# Shaping a minibinder against a Rad52/22 repair protein

A tyrosine on an exposed β-strand marks the site studied here on a bacterial Rad52/22 double-strand break repair protein. The starting 65-residue minibinder paired with that strand and reached across to nearby helices. All structures and effects below were computed, and none came from a binding measurement.

Target sequence: MKFSKEVQEKLLAPFDESAVKFKPTVVRDGKALALAYVDARTILDRLDELVGVENWHDEYEVISPKQVVCKLTINGVTKSDAGEAQDSEKEPLKSAVSDSLKRAAVKFGIGRYLYRLPKTWCKYDSARSEFIETPDMKGGIVSTSKHESYKNVKKADSIEIKKDEADVPIPECASCGEKITNRVAIFSKKYYQKSLCMKCQASSMEEKEAVASQN

Starting binder: MIFYVDDDDDDNDIFEKILSRLLKAASGKDRRSAFFLFLSDDDDDDWDFLMHIDRNGKLILRRIH

Predicted starting complex, target first:
Amino acid sequence: MKFSKEVQEKLLAPFDESAVKFKPTVVRDGKALALAYVDARTILDRLDELVGVENWHDEYEVISPKQVVCKLTINGVTKSDAGEAQDSEKEPLKSAVSDSLKRAAVKFGIGRYLYRLPKTWCKYDSARSEFIETPDMKGGIVSTSKHESYKNVKKADSIEIKKDEADVPIPECASCGEKITNRVAIFSKKYYQKSLCMKCQASSMEEKEAVASQN
Amino acid sequence: MIFYVDDDDDDNDIFEKILSRLLKAASGKDRRSAFFLFLSDDDDDDWDFLMHIDRNGKLILRRIH
């Protein structure tokens, strides 16, 4: 249940440059201080690759709607760290989970080198919330011009005028009629015996608690 | 109790109310096991968790594989 020297070295190993992303930390005068990071999926893939899917797990304690503590266990060793969402996050629990996982992983050495990278002021478009240029891993600057280096993935967007194609029907809440995903509908039918949206499921939960309090 | 929870919906206010109720239940004296499936509505299975109140009154997320 302990790490070999080989695994320890692989935990500390840098990520491929293509996996490294940048976000602004301080925005000023058309520039932002670029912070290097990797997404949570990159962390999960690293773990699967290095120790195998059966030899790690994560668990989270929810402290508040914006704050969680991740307990990351790798080969029977557990390290934990907290994560917090910003006030403006549309998906605060997801953001806090991702943040806490990344911080816990750093305690094992995963991605730790990113915190040691020199921080670089880069041209930044505040109106679009996009870097115009980013650091490269050799201390230079790489343009993020949309002209060459970034592919615009264009979706076919002709949904306004539909042809008569066979589509899977979009499930709707049996109580209020709102559209819901298939996952929500399947779950709701299993446990509430009808397709309910999140709002109507919450109302059903309050009714059950009121009845239980009578006893 | 089993309840679907979806964090990337426009009904974020409702989700926060439910989460706050679960946090209060976890810290209260009448702790009951609450058992929810937390699913993302995109195809990213890495965001699917089970949410429950453990025997110590903590609200826990566990990843679904």
């Amino acid at each position: 249940m302990k790490f070999s020297k080989e695994v320890q070295e692989k935990l500390l190993a840098p990520f491929d440059e293509s996996a490294v992303k940048f976000k602004p930390t301080v925005v000023r005068d058309g520039k932002a201080l670029a912070l290097a990071y990797v997404d949570a999926r990159t962390i999960l893939d690293r773990l699967d690759e290095l120790v195998g899917v059966e030899n790690w797990h994560d668990e989270y304690e929810v402290i508040s709607p914006k704050q969680v503590v991740c307990k990351l266990t790798i080969n029977g060793v557990t390290k934990s760290d907290a994560g917090e969402a910003q006030d403006s996050e549309k998906e605060p629990l997801k953001s806090a989970v991702s943040d806490s996982l990344k911080r816990a992983a750093v305690k094992f050495g995963i991605g730790r080198y990113l915190y040691r990278l020199p921080k670089t002021w880069c041209k930044y478009d505040s109106a679009r919330s996009e870097f115009i240029e980013t650091p490269d891993m050799k201390g230079g600057i790489v343009s993020t011009s949309k002209h060459e280096s970034y592919k615009n993935v264009k979706k076919a967007d002709s949904i306004e005028i539909k042809k008569d194609e066979a589509d899977v029907p979009i499930p709707e809440c049996a109580s209020c009629g709102e559209k819901i995903t298939n996952r929500v509908a399947i779950f709701s039918k299993k446990y509430y015996q009808k397709s309910l949206c999140m709002k109507c499921q919450a109302s059903s939960m309050e009714e059950k608690e009121a009845v239980a309090s009578q006893n | 109790m089993i309840f679907y929870v979806d964090d990337d919906d426009d009904d974020n206010d409702i989700f926060e109310k439910i989460l706050s109720r679960l946090l209060k239940a976890a810290s209260g004296k009448d702790r009951r096991s609450a058992f929810f499936l937390f699913l993302s509505d995109d195809d990213d299975d890495d965001w699917d968790f089970l949410m429950h109140i453990d025997r110590n009154g903590k609200l826990i997320l566990r990843r679904i594989h």

Each mutant was made from, and compared with, the best binder so far, called the working design. Every change was in the binder, and target residues are identified as such.

## 1. Positions 37 and 61

Valine in place of Leu37, with phenylalanine in place of Leu61, was predicted to diminish binding. Leu37 had only grazed the target's Phe187, but Leu61 had paired backbones with target Tyr60 and nestled against target Val62 and Leu93. The mutant could not be placed reliably, perhaps because a ring crowded the strand pairing.

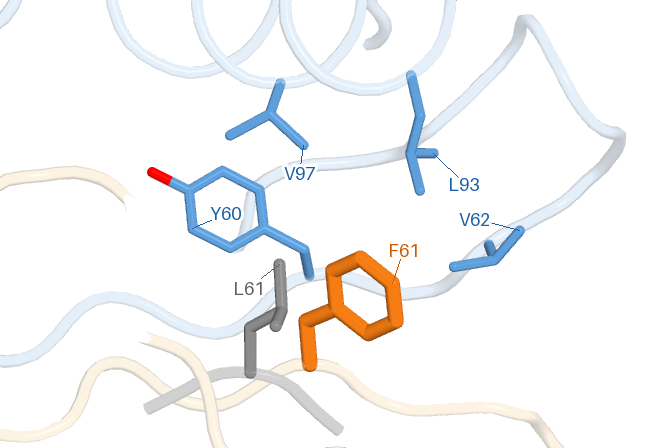
Phenylalanine in place of Leu61 near target Tyr60, Val62 and Leu93, with the old side chain gray, the new one orange and the target blue. In every panel, a dashed line is a polar contact in that particular model; the text goes by what most predictions agree on, which may be fewer bonds.

## 2. Positions 19 and 62

Phenylalanine in place of both Leu19 and Arg62 was disfavored by the calculation. Leu19 had rested on the target's Pro65, whereas Arg62 had no lasting partner. Again the pose was uncertain, so crowding near the proline remained only a possibility.

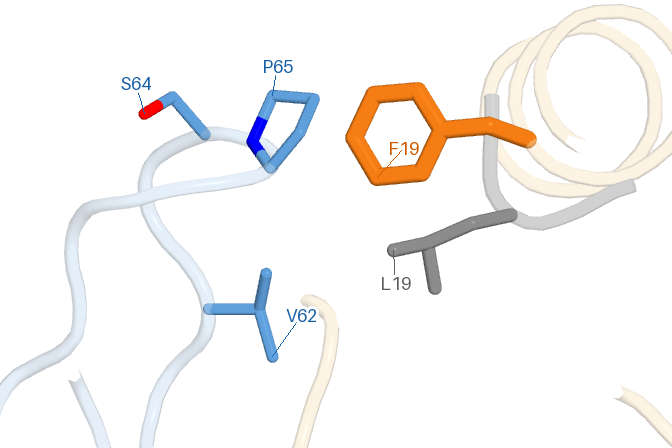
Phenylalanine in place of Leu19, near target Val62, Ser64 and Pro65.

## 3. Positions 15 and 36

Leucine in place of Phe15 and methionine in place of Phe36 were predicted to boost binding. Position 15 gave up its packing on the target's Leu93 and Met198, merely brushing the former, while position 36 moved from target Met205 to Phe187. Binder Asn12 gained a hydrogen bond to the backbone of target Lys90. Flexible side chains may have settled more easily than rings. This mutant became the working design.

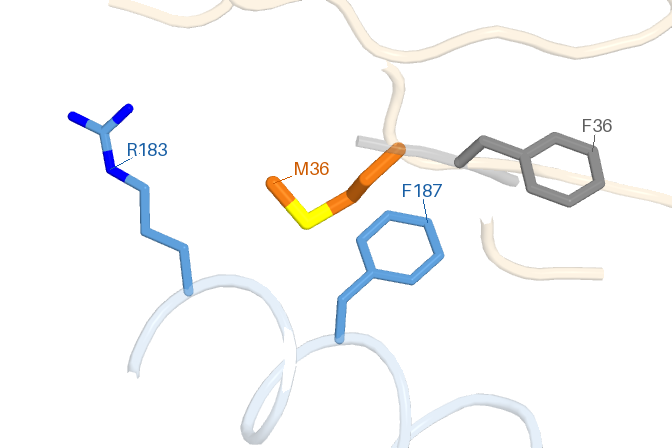
Methionine in place of Phe36 near target Arg183 and Phe187, with the old binder laid onto the new pose.

## 4. Positions 45 and 46

Glycine in place of Asp45 and glutamine in place of Asp46 left predicted binding essentially unchanged. Their respective salt bridges to the target's Arg183 and Arg41 disappeared, suggesting that these charge pairs added little at this stage. The changes were not kept.

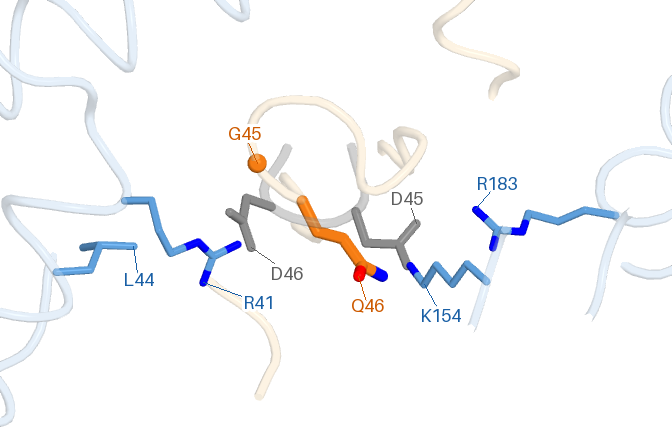
Glycine in place of Asp45 and glutamine in place of Asp46, near target Arg41, Leu44 and Arg183.

## 5. Positions 38 and 47

Glutamate in place of Phe38, with histidine in place of Trp47, was expected to reduce affinity. Phe38 had covered the target's Val184, and Trp47 had spanned target Ala40, Lys94, Val97 and Ser98. Glutamate found no steady partner, histidine only skimmed target Leu44, and the binder shifted. Lost nonpolar burial was the likely cost.

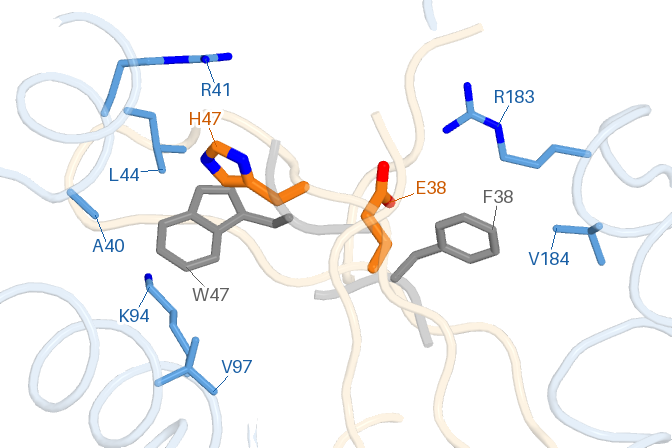
Glutamate in place of Phe38 and histidine in place of Trp47, near target Lys94, Val97 and Val184.

## 6. Positions 27 and 44

The calculation favored alanine in place of Ser27 together with glutamate in place of Asp44. The changed residues' contacts did not explain why: position 27 stayed clear of the target, and position 44 lost its salt bridge to the target's Arg41. Elsewhere, binder Met1 gained packing on target Gln201 and Ala202, and binder Leu39 on target Leu93. Both changes entered the working design.

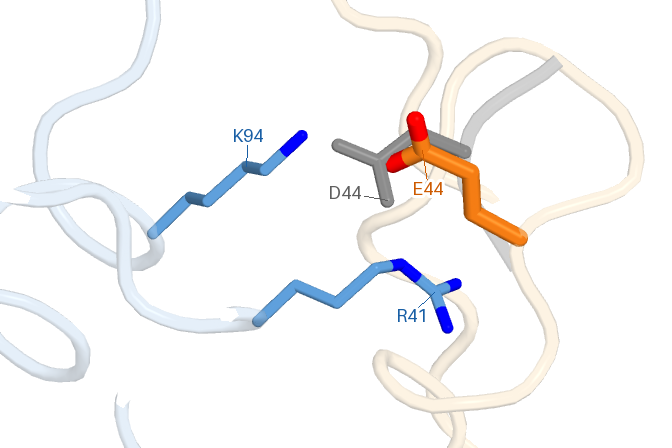
Glutamate in place of Asp44, near target Arg41 and Lys94.

## 7. Positions 5 and 12

Phenylalanine in place of Val5 and proline in place of Asn12 were predicted to impair binding. Neither residue at position 5 engaged the target steadily. Proline, which has no hydrogen-bond donor, lost the link to the backbone of target Lys90, a plausible contributor.

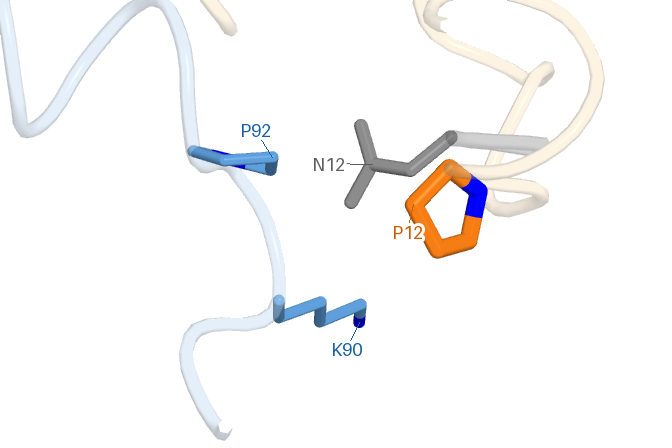
Proline in place of Asn12 near target Lys90 and Pro92, with the old binder laid onto the new pose.

## 8. Positions 7 and 59

Glutamate in place of Asp7, with arginine in place of Leu59, was predicted to diminish binding sharply. Asp7 had hardly met the target's Glu91, but Leu59 had joined target Val62 through both backbone hydrogen bonding and packing. No dependable pose emerged; a long, charged side chain may have unsettled the paired strands.

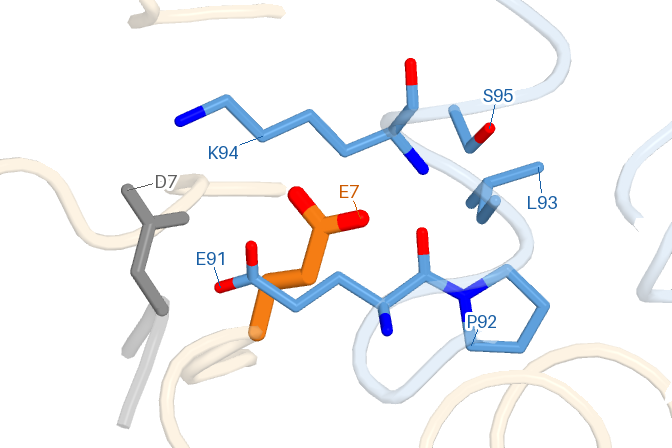
Glutamate in place of Asp7 near target Glu91 and Lys94, with the mutant laid onto the earlier pose.

## 9. Positions 7 and 58

Glutamate in place of Asp7, now with leucine in place of Lys58, was expected to reduce affinity. Glu7 formed a salt bridge with the target's Lys94 but also approached the like-charged target Glu91. Leu58 kept the packing on target Glu61 without the salt bridge. This milder setback pointed to Arg59 as the larger problem in the previous mutant.

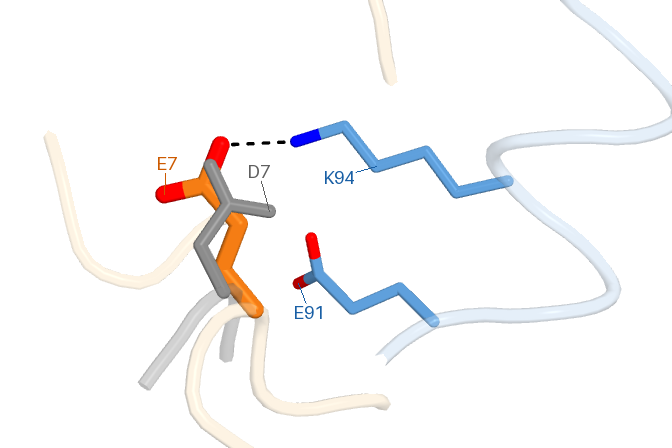
Glutamate in place of Asp7, beside target Glu91 and Lys94.

## 10. Positions 38 and 39

Glutamate in place of Phe38 and aspartate in place of Leu39 were strongly disfavored by the calculation. Phe38 had lain against the target's Arg183, and Leu39 against target Leu93 and Lys94. In a shifted pose, Glu38 hydrogen-bonded to target Thr181 and Asp39 formed a salt bridge with target Lys94. These bonds apparently could not repay the cost of stripping water from charges beside nonpolar surface.

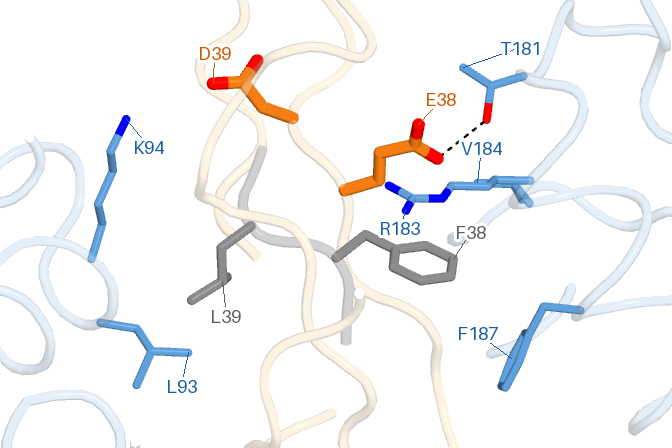
Glutamate in place of Phe38 and aspartate in place of Leu39, near target Leu93, Lys94, Thr181 and Arg183.

## 11. Positions 3 and 60

Tryptophan in place of Phe3, with leucine in place of Ile60, was predicted to impair binding. The larger ring still met the target's Met198, but Leu60 kept target Glu61 while losing Glu59. Isoleucine's β-branched shape, well suited to strands, may have mattered.

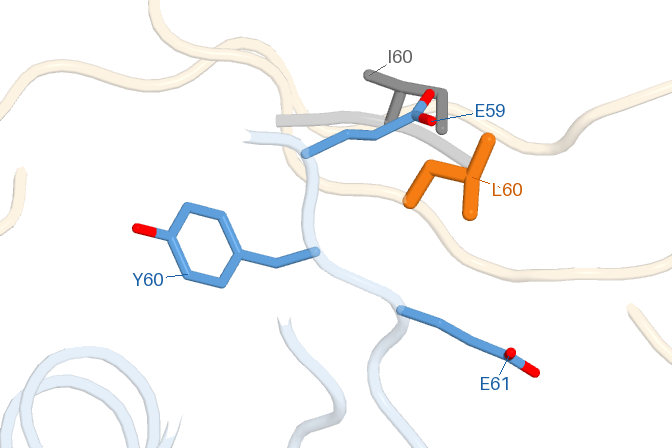
Leucine in place of Ile60, opposite target Glu59, Tyr60 and Glu61.

## 12. Positions 23 and 44

Lysine in place of Leu23 and aspartate in place of Glu44 were expected to reduce affinity greatly. Leu23 had covered the target's Val62, Ile63 and Ser64; lysine let go of this patch, and the pose moved. Asp44 restored the salt bridge to target Arg41. Since earlier working designs had tolerated that aspartate, lysine was the likelier cause.

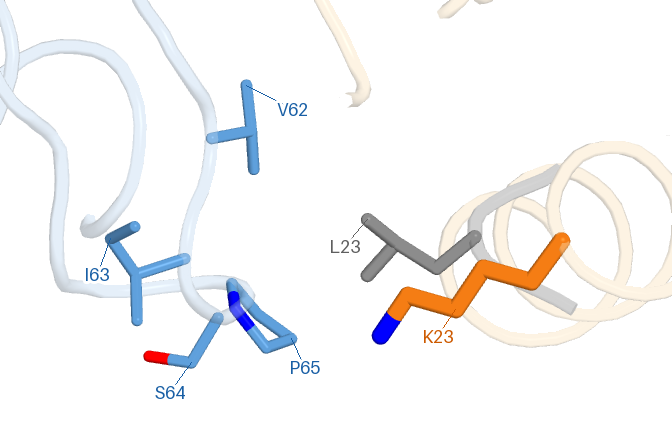
Lysine in place of Leu23, near target Val62, Ile63 and Ser64.

## 13. Positions 3 and 60

The calculation disfavored leucine in place of Phe3 combined with asparagine in place of Ile60. Position 3 traded the target's Met198 for Gln201, and Asn60 made only glancing contact with the target's strand. As in mutant 11, reduced packing along that strand may have contributed.

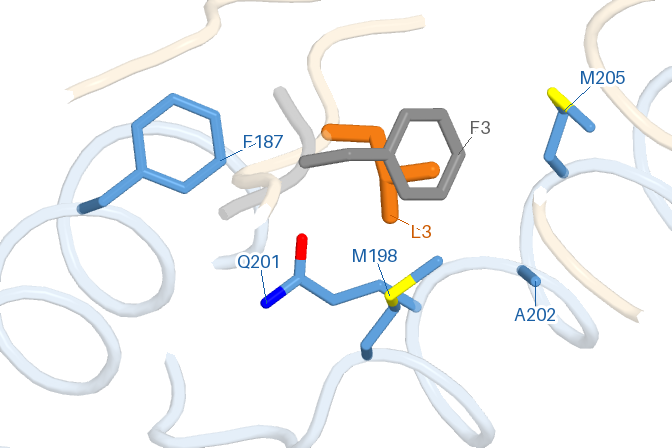
Leucine in place of Phe3, near target Met198, Gln201 and Ala202.

## 14. Positions 39 and 48

Valine in place of Leu39 and alanine in place of Asp48 were predicted to diminish binding. Valine no longer reached the target's Leu93 and Lys94, and alanine gave up the salt bridge to target Arg183. Either loss could have been responsible.

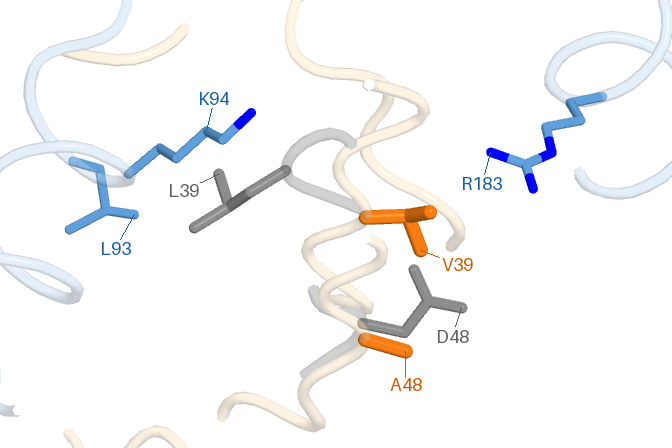
Valine in place of Leu39 and alanine in place of Asp48, near target Leu93, Lys94 and Arg183.

## 15. Positions 58 and 63

Threonine in place of Lys58, with isoleucine in place of Arg63, was predicted to impair binding severely. Position 58 lost its salt bridge to the target's Glu61. Arg63 had formed a salt bridge with target Asp58 and a hydrogen bond with target Tyr60; isoleucine instead packed against target Tyr60 and Val97, and the binder shifted. This acidic strand seemed to need complementary charge as well as packing.

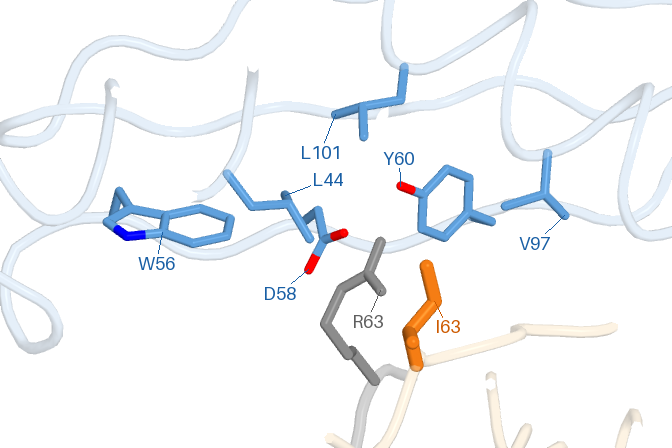
Isoleucine in place of Arg63, near target Asp58, Tyr60 and Val97.

## 16. Positions 19 and 43

Isoleucine in place of Leu19 and proline in place of Asp43 were expected to enhance affinity. Ile19 preserved the packing on the target's Pro65 and Leu93. Asp43 had lacked a stable partner, whereas Pro43 accepted a backbone hydrogen bond from target Arg41, perhaps helped by a stiffer loop. The pose also shifted, bringing binder Phe3 onto target Phe187. The mutant became the working design.

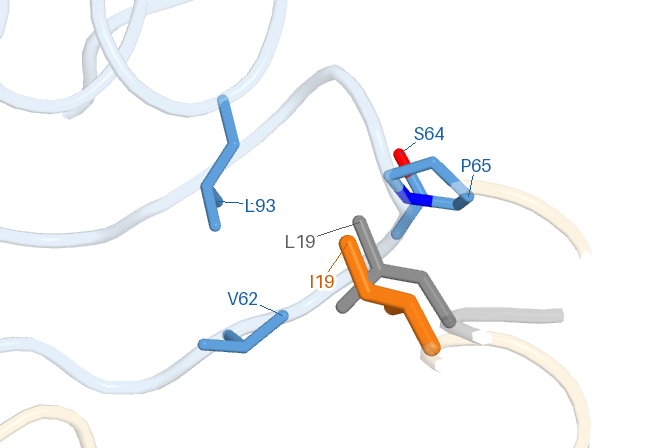
Isoleucine in place of Leu19, near target Pro65 and Leu93.

## 17. Positions 45 and 58

Methionine in place of Asp45, with arginine in place of Lys58, was disfavored by the calculation. Position 45, by now in a salt bridge with the target's Lys94, exchanged it for packing on target Arg41 and Leu44. Arg58 kept lysine's contacts, but the binder moved and its Met1 and Phe3 left target Tyr191.

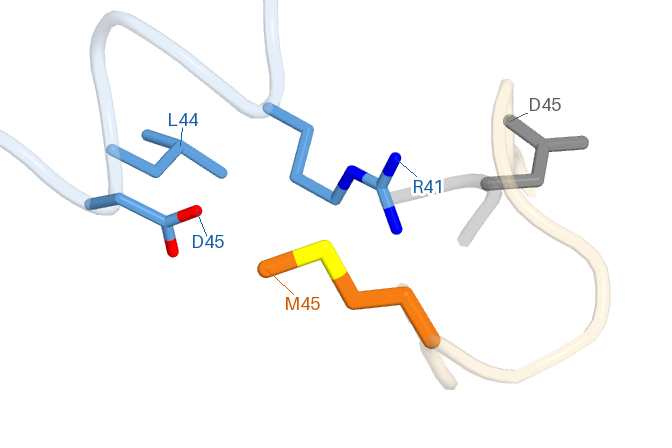
Methionine in place of Asp45 near target Arg41 and Leu44, with the old binder laid onto the new pose.

## 18. Positions 20 and 45

Glutamate in place of Ser20 and methionine in place of Asp45 were predicted to diminish binding. Glu20 packed more closely on the target's Pro65, but Met45 again gave up target Lys94 and the pose shifted. Because glycine had been tolerated in mutant 4, either methionine fitted poorly or the aspartate mattered more in its newer pairing.

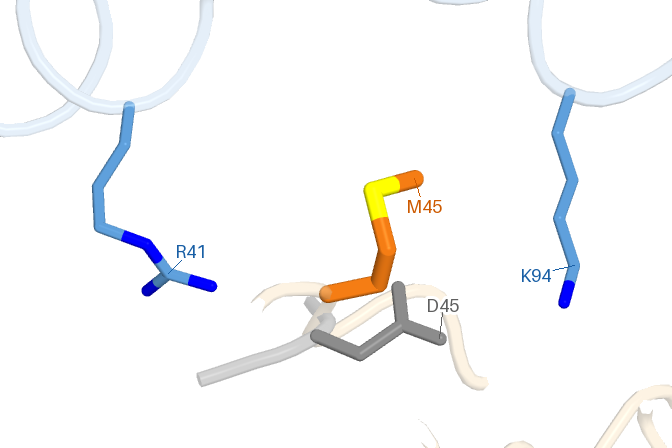
Methionine in place of Asp45, near target Arg41 and Lys94.

## The final design

Mutant 16 was the best overall, with a confidently modelled interface and far better predicted binding than the start. It carried Leu15, Ile19, Ala27, Met36, Pro43 and Glu44. These arrived in pairs, so none could be credited alone.

Final binder: MIFYVDDDDDDNDILEKIISRLLKAAAGKDRRSAFMLFLSDDPEDDWDFLMHIDRNGKLILRRIH

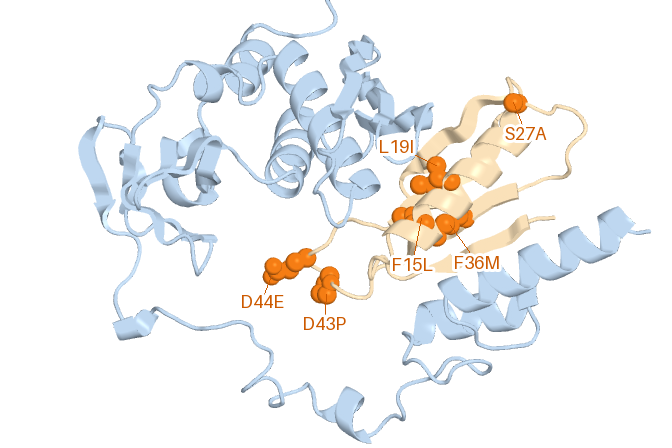
The final complex, with the target pale blue, the binder pale orange and the changed side chains as orange spheres.

## What this target wants

The predictions favored a binder strand paired with the target's Tyr60 and Val62, carrying Leu59, Ile60 and Leu61, and flanked by Lys58 and Arg63 facing target Glu61 and Asp58. They also favored aliphatic residues at binder positions 15, 19 and 23, and large nonpolar ones at 3, 38, 39 and 47, covering the target's helices around Leu93, Val97 and Phe187. Binder Asp45 and Asp48 suited the target's Lys94 and Arg183, while binder Asn12 and Pro43 supplied hydrogen bonds.

Although no change was tested alone, the predictions argued against rings at binder positions 19 and 61, methionine at 45, loss of the arginine at 63, and charges at 23, 38, 39 or 59, even where a new salt bridge formed.